A nanobody against a nucleoside 2-deoxyribosyltransferase

The surface this nanobody covers is a largely hydrophobic patch of strands and loops, with charged residues around its rim. It belongs to the nucleoside 2-deoxyribosyltransferase of Candidatus Dojkabacteria, and the sequence used may be just one domain of that protein. All structures and binding outcomes here come from computation, and none has been measured.

Target sequence: MKIYFAHSTAFDYQEEYYNPIHSASWSKDFELVFPHEHNAGLYDSQGEMRSFDLVVAEVSYPSTGLGIELGWANSIGIPILCIYKKRH

Starting nanobody: EVQLVESGGGLVQPGGSLRLSCTASGMIFGIALMGWYRQAPGNQRELAATIFINGSIKYADSVKGRFTISRDKNTVYLQMNSLKPEDTAVYYCHLLDTDEDGLLGDYWGQGTQVTVSS

The predicted pose of the binder on its target:
């Protein structure tokens, strides 16, 4: 069971996104895919998109790359759960 | 906020069956997964079964072939067959959704006791 964590690079995603998820008690029961945690260059999310059971997307900071990934997920029917910061 | 209401626990003899249900209510945005965890006395809470919104299912090895998870909208069910004394635990409903602040929310029920004893 794989969950992909989509996001732009326009924020401190390690502190604000990755770290809280790693600390959650439910997260240890699934295979979590964080595109920038392994520093191996660009993650091939297009080639791997069919393998995911869920995409969680942090959409507060839009980018072309994020939009493309969400387009791929939507086109093949992978469910997307959006999270965001409320703006004032 | 999201509220989870569990039911269906009880006392049953070994080899018996129980069906748990859990209904989510409140401010629901799009439940990505629902599932059941269990905790026996003196043990850590462990995953028993989970179902994703796309229908993908994961079972713990200890319950595979005996338990069946299913989902109907905001309600998740756990059919527990061929129950063993080792299945005795408090069973907790769990779900993942976006919370009312826009963050990733994980929600837990209060638990329902399942006791398998002769």
């Amino acid at each position: 069971m794989k969950i992909y964590f989509a996001h732009s690079t326009a924020f401190d995603y390690q502190e604000e996104y990755y770290n809280p998820i790693h600390s959650a008690s439910w997260s240890k029961d699934f295979e979590l895919v964080f595109p920038h945690e392994h520093n191996a260059g660009l993650y091939d999310s297009q080639g791997e998109m069919r393998s995911f059971d869920l995409v969680v997307a942090e959409v507060s900071y839009p980018s072309t790359g994020l939009g493309i990934e969400l387009g791929w997920a939507n086109s093949i029917g992978i469910p997307i759960l959006c999270i965001y910061k409320k703006r004032h | 906020e999201v509220q989870l209401v569990e039911s269906g626990g009880g006392l049953v003899q070994p080899g018996g069956s129980l069906r748990l249900s859990c209904t989510a209510s409140g401010m629901i945005f799009g439940i990505a997964l629902m599932g059941w965890y269990r905790q026996a006395p003196g043990n850590q809470r462990e995953l028993a079964a989970t179902i994703f919104i796309n229908g993908s299912i994961k079972y713990a090895d200890s319950v595979k072939g005996r338990f069946t998870i299913s989902r109907d909208k905001n309600t998740v069910y756990l059919q527990m067959n061929s129950l063993k004394p080792e299945d005795t635990a408090v069973y907790y409903c769990h779900l993942l959704d976006t919370d009312e602040d826009g963050l990733l929310g994980d929600y837990w029920g209060q638990g329902t006791q399942v006791t398998v004893s002769s």

Residues are numbered sequentially along each chain, not by an antibody scheme. At the start, the binder's CDR1 lies against target Leu54, Leu81 and Phe30, while CDR2 covers a stretch that includes Met1, Asp53 and Pro79. CDR3 runs across target Trp26 and Ile83 toward Lys86, and framework Tyr37 hydrogen-bonds to target Asp29. Each design makes one swap in the template, meaning the best binder so far, and is compared with it.

The first design changes Asp106 to Tyr in CDR3, where the aspartate packs against target Trp26. With this swap, the binder is predicted to end up stronger. The tyrosine keeps Trp26 and also reaches target Asp29 and Phe30, and the whole pose shifts. Binder Tyr37 lets go of Asp29, Leu33 trades Phe30 for Met1, Thr50 meets Met1, and Phe52 gains Pro79. An aromatic ring probably suits the tryptophan and phenylalanine better than a small carboxylate does, though the new pose may also contribute. This design becomes the template.

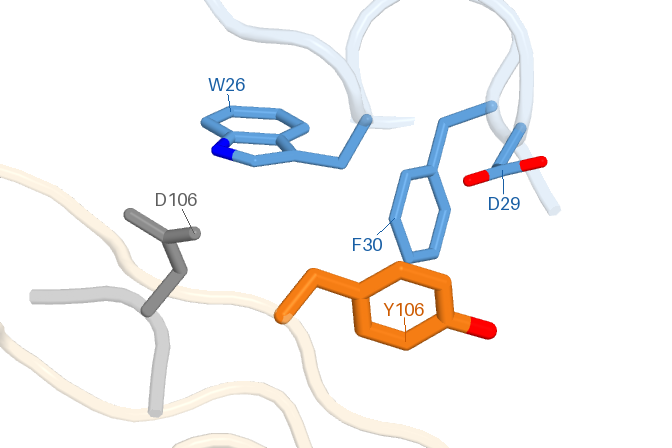
Asp106 to Tyr beside target Trp26, Asp29 and Phe30, with the old side chain in gray, the new one in orange and target residues in blue. Here and below, any dashes link polar atoms that lie close in one sampled model; the text counts only contacts that most of the models share.

In the new pose, Asn54 of the binder's CDR2 hydrogen-bonds to the backbone of target Gly77 and rests on Pro79. The swap here is Asn54 to Thr. This variant is predicted to bind the target far worse, and it has no reliable modelled pose, so its contacts cannot be read. Threonine is shorter and branches next to the backbone, and it may be unable to make the amide's hydrogen bond.

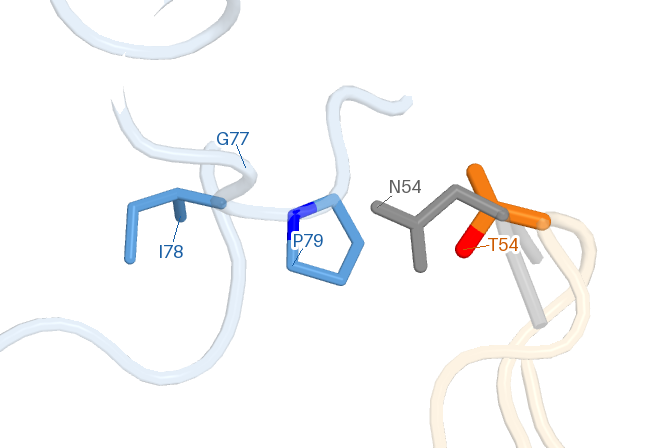
Asn54 to Thr, with target Gly77, Ile78 and Pro79.

Next is Tyr106 to Leu, replacing the ring that lies on target Trp26, Asp29 and Phe30. The computed verdict is a greatly impaired binder. Leucine touches the same residues, so the contacts alone do not explain the drop. Possibly a flat ring fits against the target's aromatic side chains in a way that a branched aliphatic group cannot.

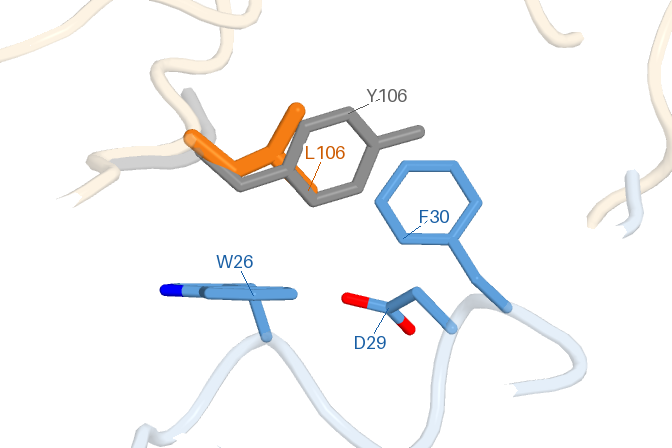
Tyr106 to Leu, with target Trp26, Asp29 and Phe30.

Tyr106 to Glu puts an acid in place of that same ring and its contacts with Trp26, Asp29 and Phe30. Introducing it lowers the predicted affinity. Glutamate holds only Trp26, and the pose moves back toward the starting arrangement: binder Tyr37 regains Asp29, Leu33 returns from Met1 to Phe30, Thr50 leaves Met1, and Phe52 leaves Pro79. A negative charge is probably a poor neighbor for target Asp29. Still, the loss is smaller than with leucine, so hydrophobicity alone is unlikely to be what this position needs.

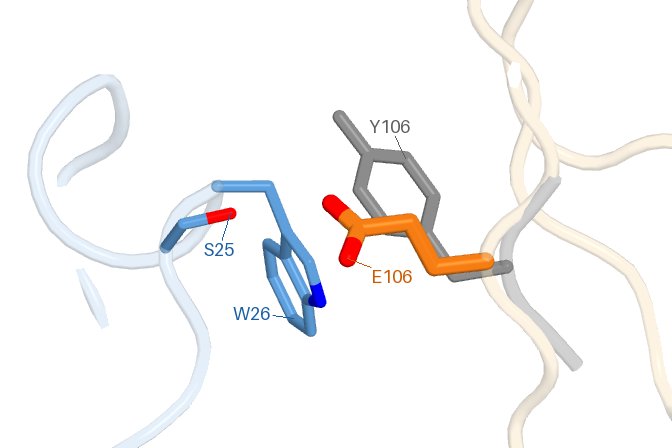
Tyr106 to Glu, with the old binder laid onto the new pose and target Ser25 and Trp26 drawn.

Binder Phe52, in CDR2, packs against target Met1, Asp53 and Pro79. Swap Phe52 to Leu and the binder comes out far weaker in the prediction. Leucine keeps Met1 and Pro79 but loses Asp53, which suggests that the breadth of the ring is needed to span this site.

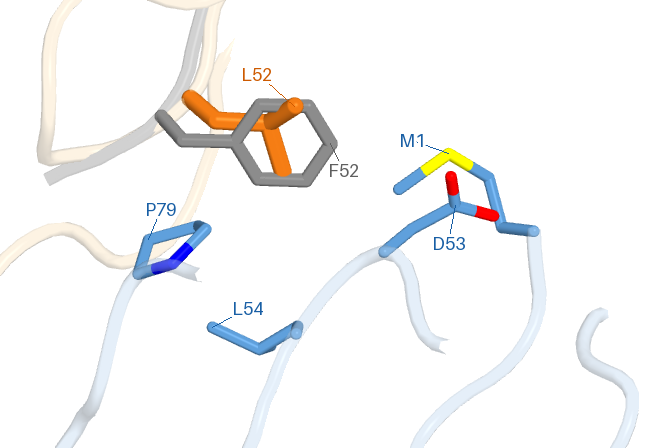
Phe52 to Leu, with target Met1, Asp53, Leu54 and Pro79.

Gly105 to Met adds a side chain at a CDR3 position that only grazes target Trp26. The variant is expected to bind about as well as the template. Methionine also does no more than graze Trp26, although its neighbor, binder Leu104, picks up target Phe5. The added bulk seems to find little to pack against, and the template keeps its glycine.

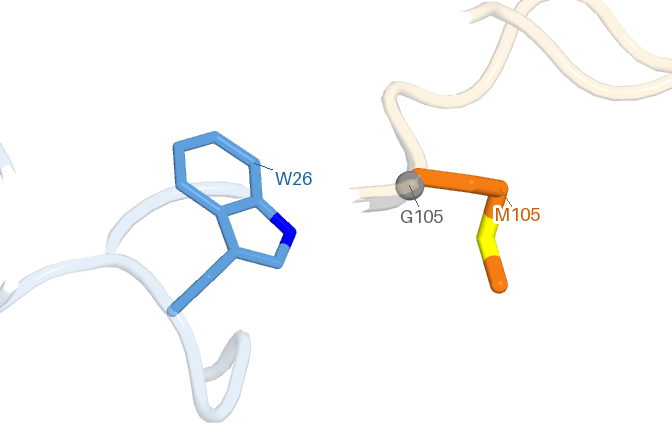
Gly105 to Met, with target Trp26.

Ser56 to Ala removes a hydroxyl from a CDR2 residue that, in the current pose, just brushes target Pro79. The modelled verdict is an equivalent binder. Alanine brushes Pro79 just as lightly, so the hydroxyl appears to contribute little. The swap is not carried forward.

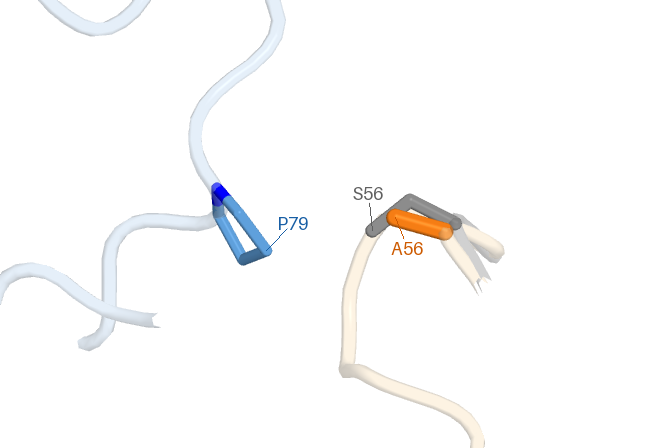
Ser56 to Ala, with target Pro79.

Phe52 to Arg exchanges the ring on target Met1, Asp53 and Pro79 for a long, positively charged side chain. Introducing it sharply lowers the computed affinity, and the binder no longer settles into a dependable pose. Arginine could in principle pair with Asp53, but taken with the leucine result, the likelier reading is that this site depends on aromatic packing.

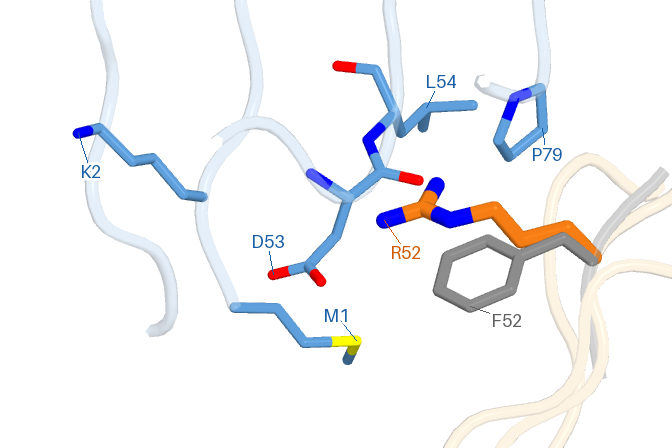
Phe52 to Arg, with the variant laid onto the earlier design's pose and target Met1, Lys2, Asp53, Leu54 and Pro79 drawn.

Another design changes Tyr106 to Ile, again at the contact with target Trp26, Asp29 and Phe30. The binder is predicted to end up much weaker. Isoleucine retains Trp26 and Phe30 but misses Asp29, and a new contact between binder Leu104 and target Phe5 does not make up the difference. Aspartate, glutamate, leucine and isoleucine all trail tyrosine here, which points to the ring, perhaps helped by its hydroxyl.

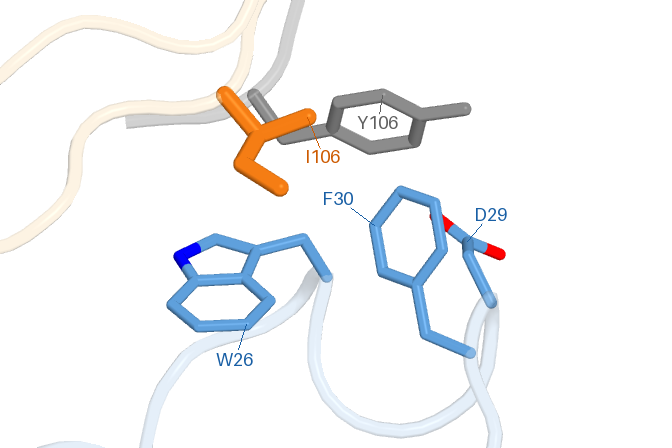
Tyr106 to Ile, with target Trp26, Asp29 and Phe30.

Leu96 of the binder's CDR3 makes only glancing contact with target Ile3 and Leu54. The Leu96 to Phe variant binds the target better in the prediction. Phenylalanine packs on both of those strand residues and on Trp26 and Phe30, while binder Leu104 gains target Ile21. The larger ring probably fills hydrophobic space that leucine leaves open. This design is the new template, carrying Phe96 and Tyr106.

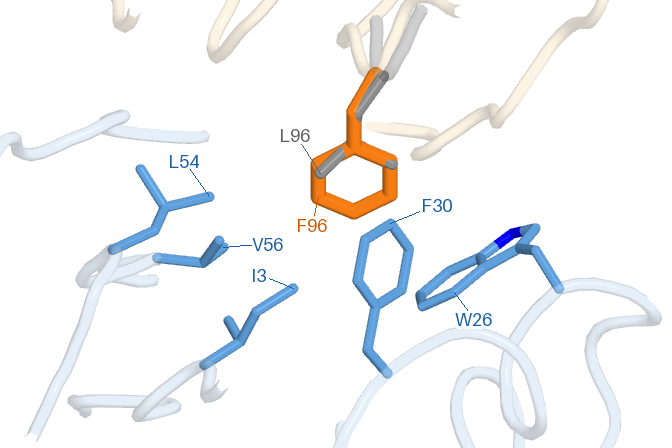
Leu96 to Phe, with target Ile3, Trp26, Phe30, Leu54 and Val56.

Leu33 to Phe alters a CDR1 residue that packs on target Met1. The computed verdict is an improved binder. The ring keeps Met1 and extends to target Phe30 and Leu54, both of which binder Phe96 also touches. It likely helps by covering more of the same nonpolar patch. Phe33 joins Phe96 and Tyr106 in the template.

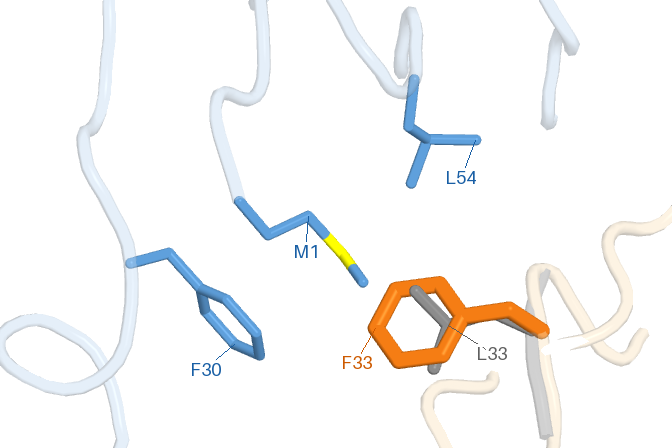
Leu33 to Phe, with target Met1, Phe30 and Leu54.

Binder Ile53, in CDR2, sits against target Pro79. Introducing Ile53 to Asn leaves the predicted affinity about where it is. Asparagine gives up that packing and hydrogen-bonds to the backbone of target Ile80, apparently a roughly even trade. The template retains isoleucine.

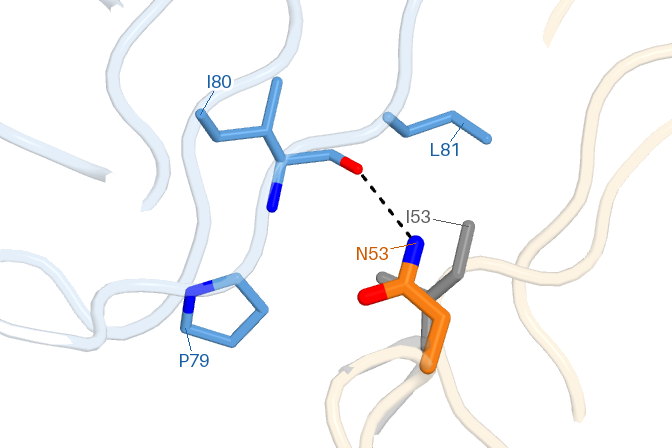
Ile53 to Asn, with target Pro79, Ile80 and Leu81.

Ser56 to Arg places a long side chain where serine has only a light touch on target Pro79. Swap it in and the binder is expected to bind much like the template. Arginine packs on Pro79 and hydrogen-bonds to the backbone of target Gly77, yet these contacts bring no clear gain, perhaps because fixing a flexible side chain in place has its own cost. Serine stays.

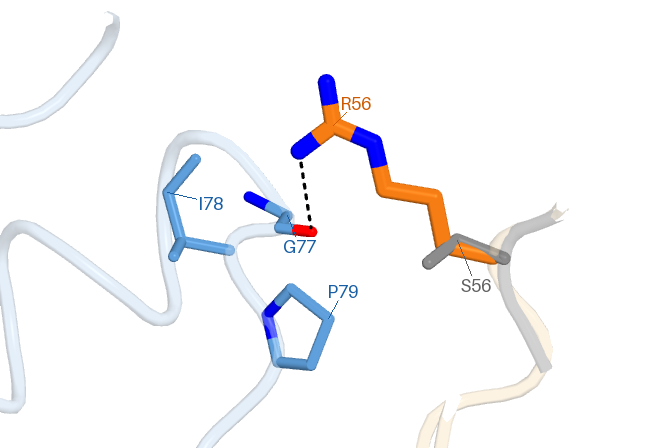
Ser56 to Arg, with target Gly77, Ile78 and Pro79.

Ile57 to Leu changes a CDR2 residue with no consistent contact with the target. The variant is modelled to bind about as well. Leucine makes no lasting contact either, so an unchanged result is unsurprising for so conservative a swap. It is not kept.

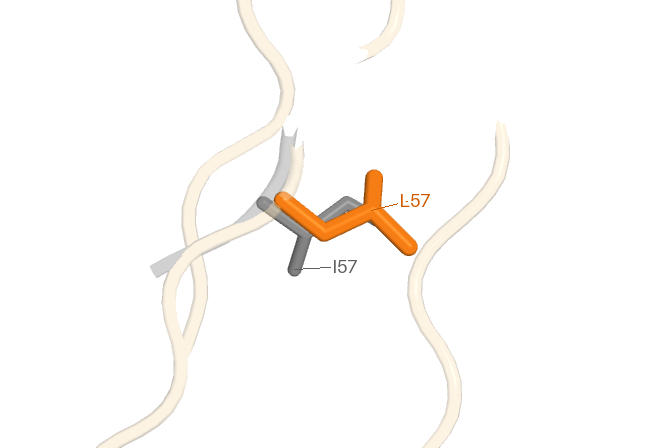
Ile57 to Leu, with no target residue near enough to be drawn.

Gly105 to Leu returns to the CDR3 glycine that skims target Trp26. The predicted verdict is an impaired binder. Leucine still only skims Trp26, and elsewhere binder Phe96 loses target Ile3 while Thr50 gains Met1. Methionine was tolerated here on an earlier template, so glycine is not essential. The branched leucine may nudge the loop and disturb the seating of Phe96, which that earlier template lacked.

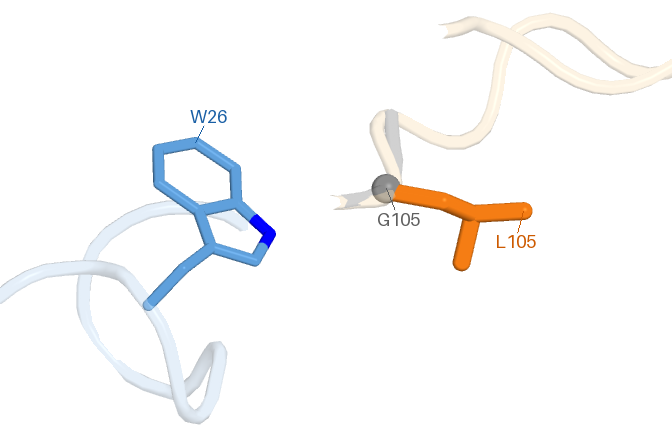
Gly105 to Leu, with target Trp26.

Binder Glu100, in CDR3, forms a salt bridge with target Lys86, and Glu100 to Arg reverses its charge. The swap keeps the computed affinity about the same. The bridge is gone and arginine now lies near the like-charged lysine, so the contacts would suggest a loss. This pair may be exposed enough for water to screen the charges. The template keeps Glu100.

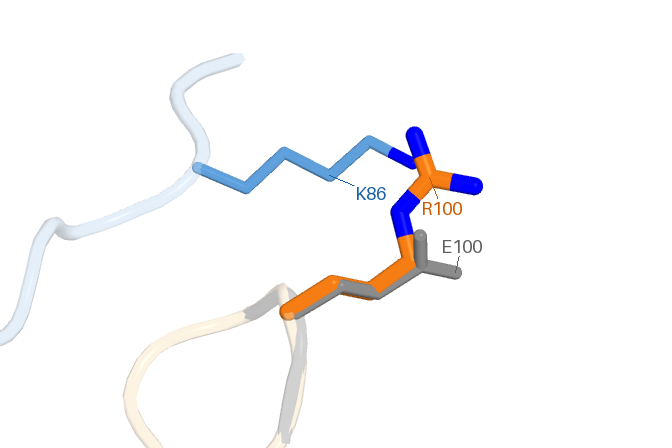
Glu100 to Arg, with target Lys86.

Thr98 to Leu enlarges a CDR3 residue that packs on the target's strand residues Leu81 and Ile83. With this swap, the binder is predicted to end up weaker. Leucine keeps only Ile83, and the loop also loses the Glu100 salt bridge to target Lys86 and the Leu104 contact with target Ile21. Since the bridge seems dispensable, the likelier cause is that the bulkier side chain displaces CDR3 and loosens its packing. Threonine remains.

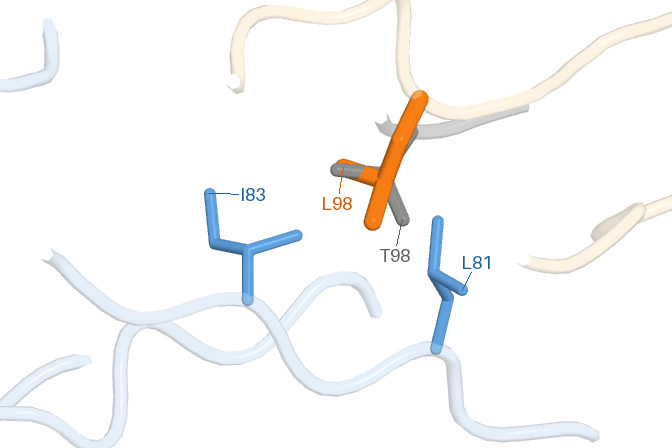
Thr98 to Leu, with target Leu81 and Ile83.

The best design overall carries Asp106 to Tyr, Leu96 to Phe and Leu33 to Phe. It is predicted to bind far better than the starting nanobody, and its interface is modelled with confidence.

Final nanobody: EVQLVESGGGLVQPGGSLRLSCTASGMIFGIAFMGWYRQAPGNQRELAATIFINGSIKYADSVKGRFTISRDKNTVYLQMNSLKPEDTAVYYCHLFDTDEDGLLGYYWGQGTQVTVSS

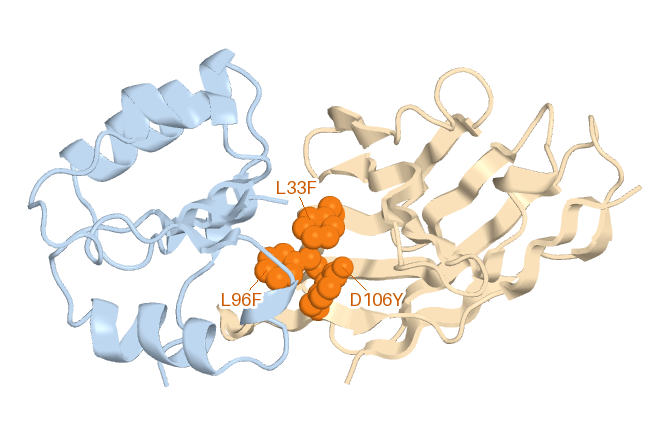
The whole final complex, with the target in pale blue, the binder in pale orange and the side chains that differ from the start as orange spheres.

Above all, the predictions favor aromatic rings on the target's hydrophobic patch. Binder Tyr106 covers target Trp26, Asp29 and Phe30, and Phe96 reaches Ile3, Trp26, Phe30 and Leu54. Phe33 lies on Met1, Phe30 and Leu54, while Phe52 spans Met1, Asp53 and Pro79. At each of these positions, the ring is predicted to outperform leucine.

Around that core, the predictions favor keeping binder Asn54 for its hydrogen bond to the backbone of target Gly77, a compact Thr98 against Leu81 and Ile83, and Gly105 rather than leucine. Binder Ala32 and Leu104 add nonpolar packing and Lys58 forms a salt bridge with target Asp53, but none of them was varied. Binder positions 53, 56, 57 and 100 tolerate the swaps tried, and the new hydrogen bonds at 53 and 56 bring no clear predicted benefit. The changes to avoid are aliphatic or charged replacements for the rings at 52 and 106, threonine at 54, and leucine at 98 or 105, where it appears to unsettle the packing of CDR3.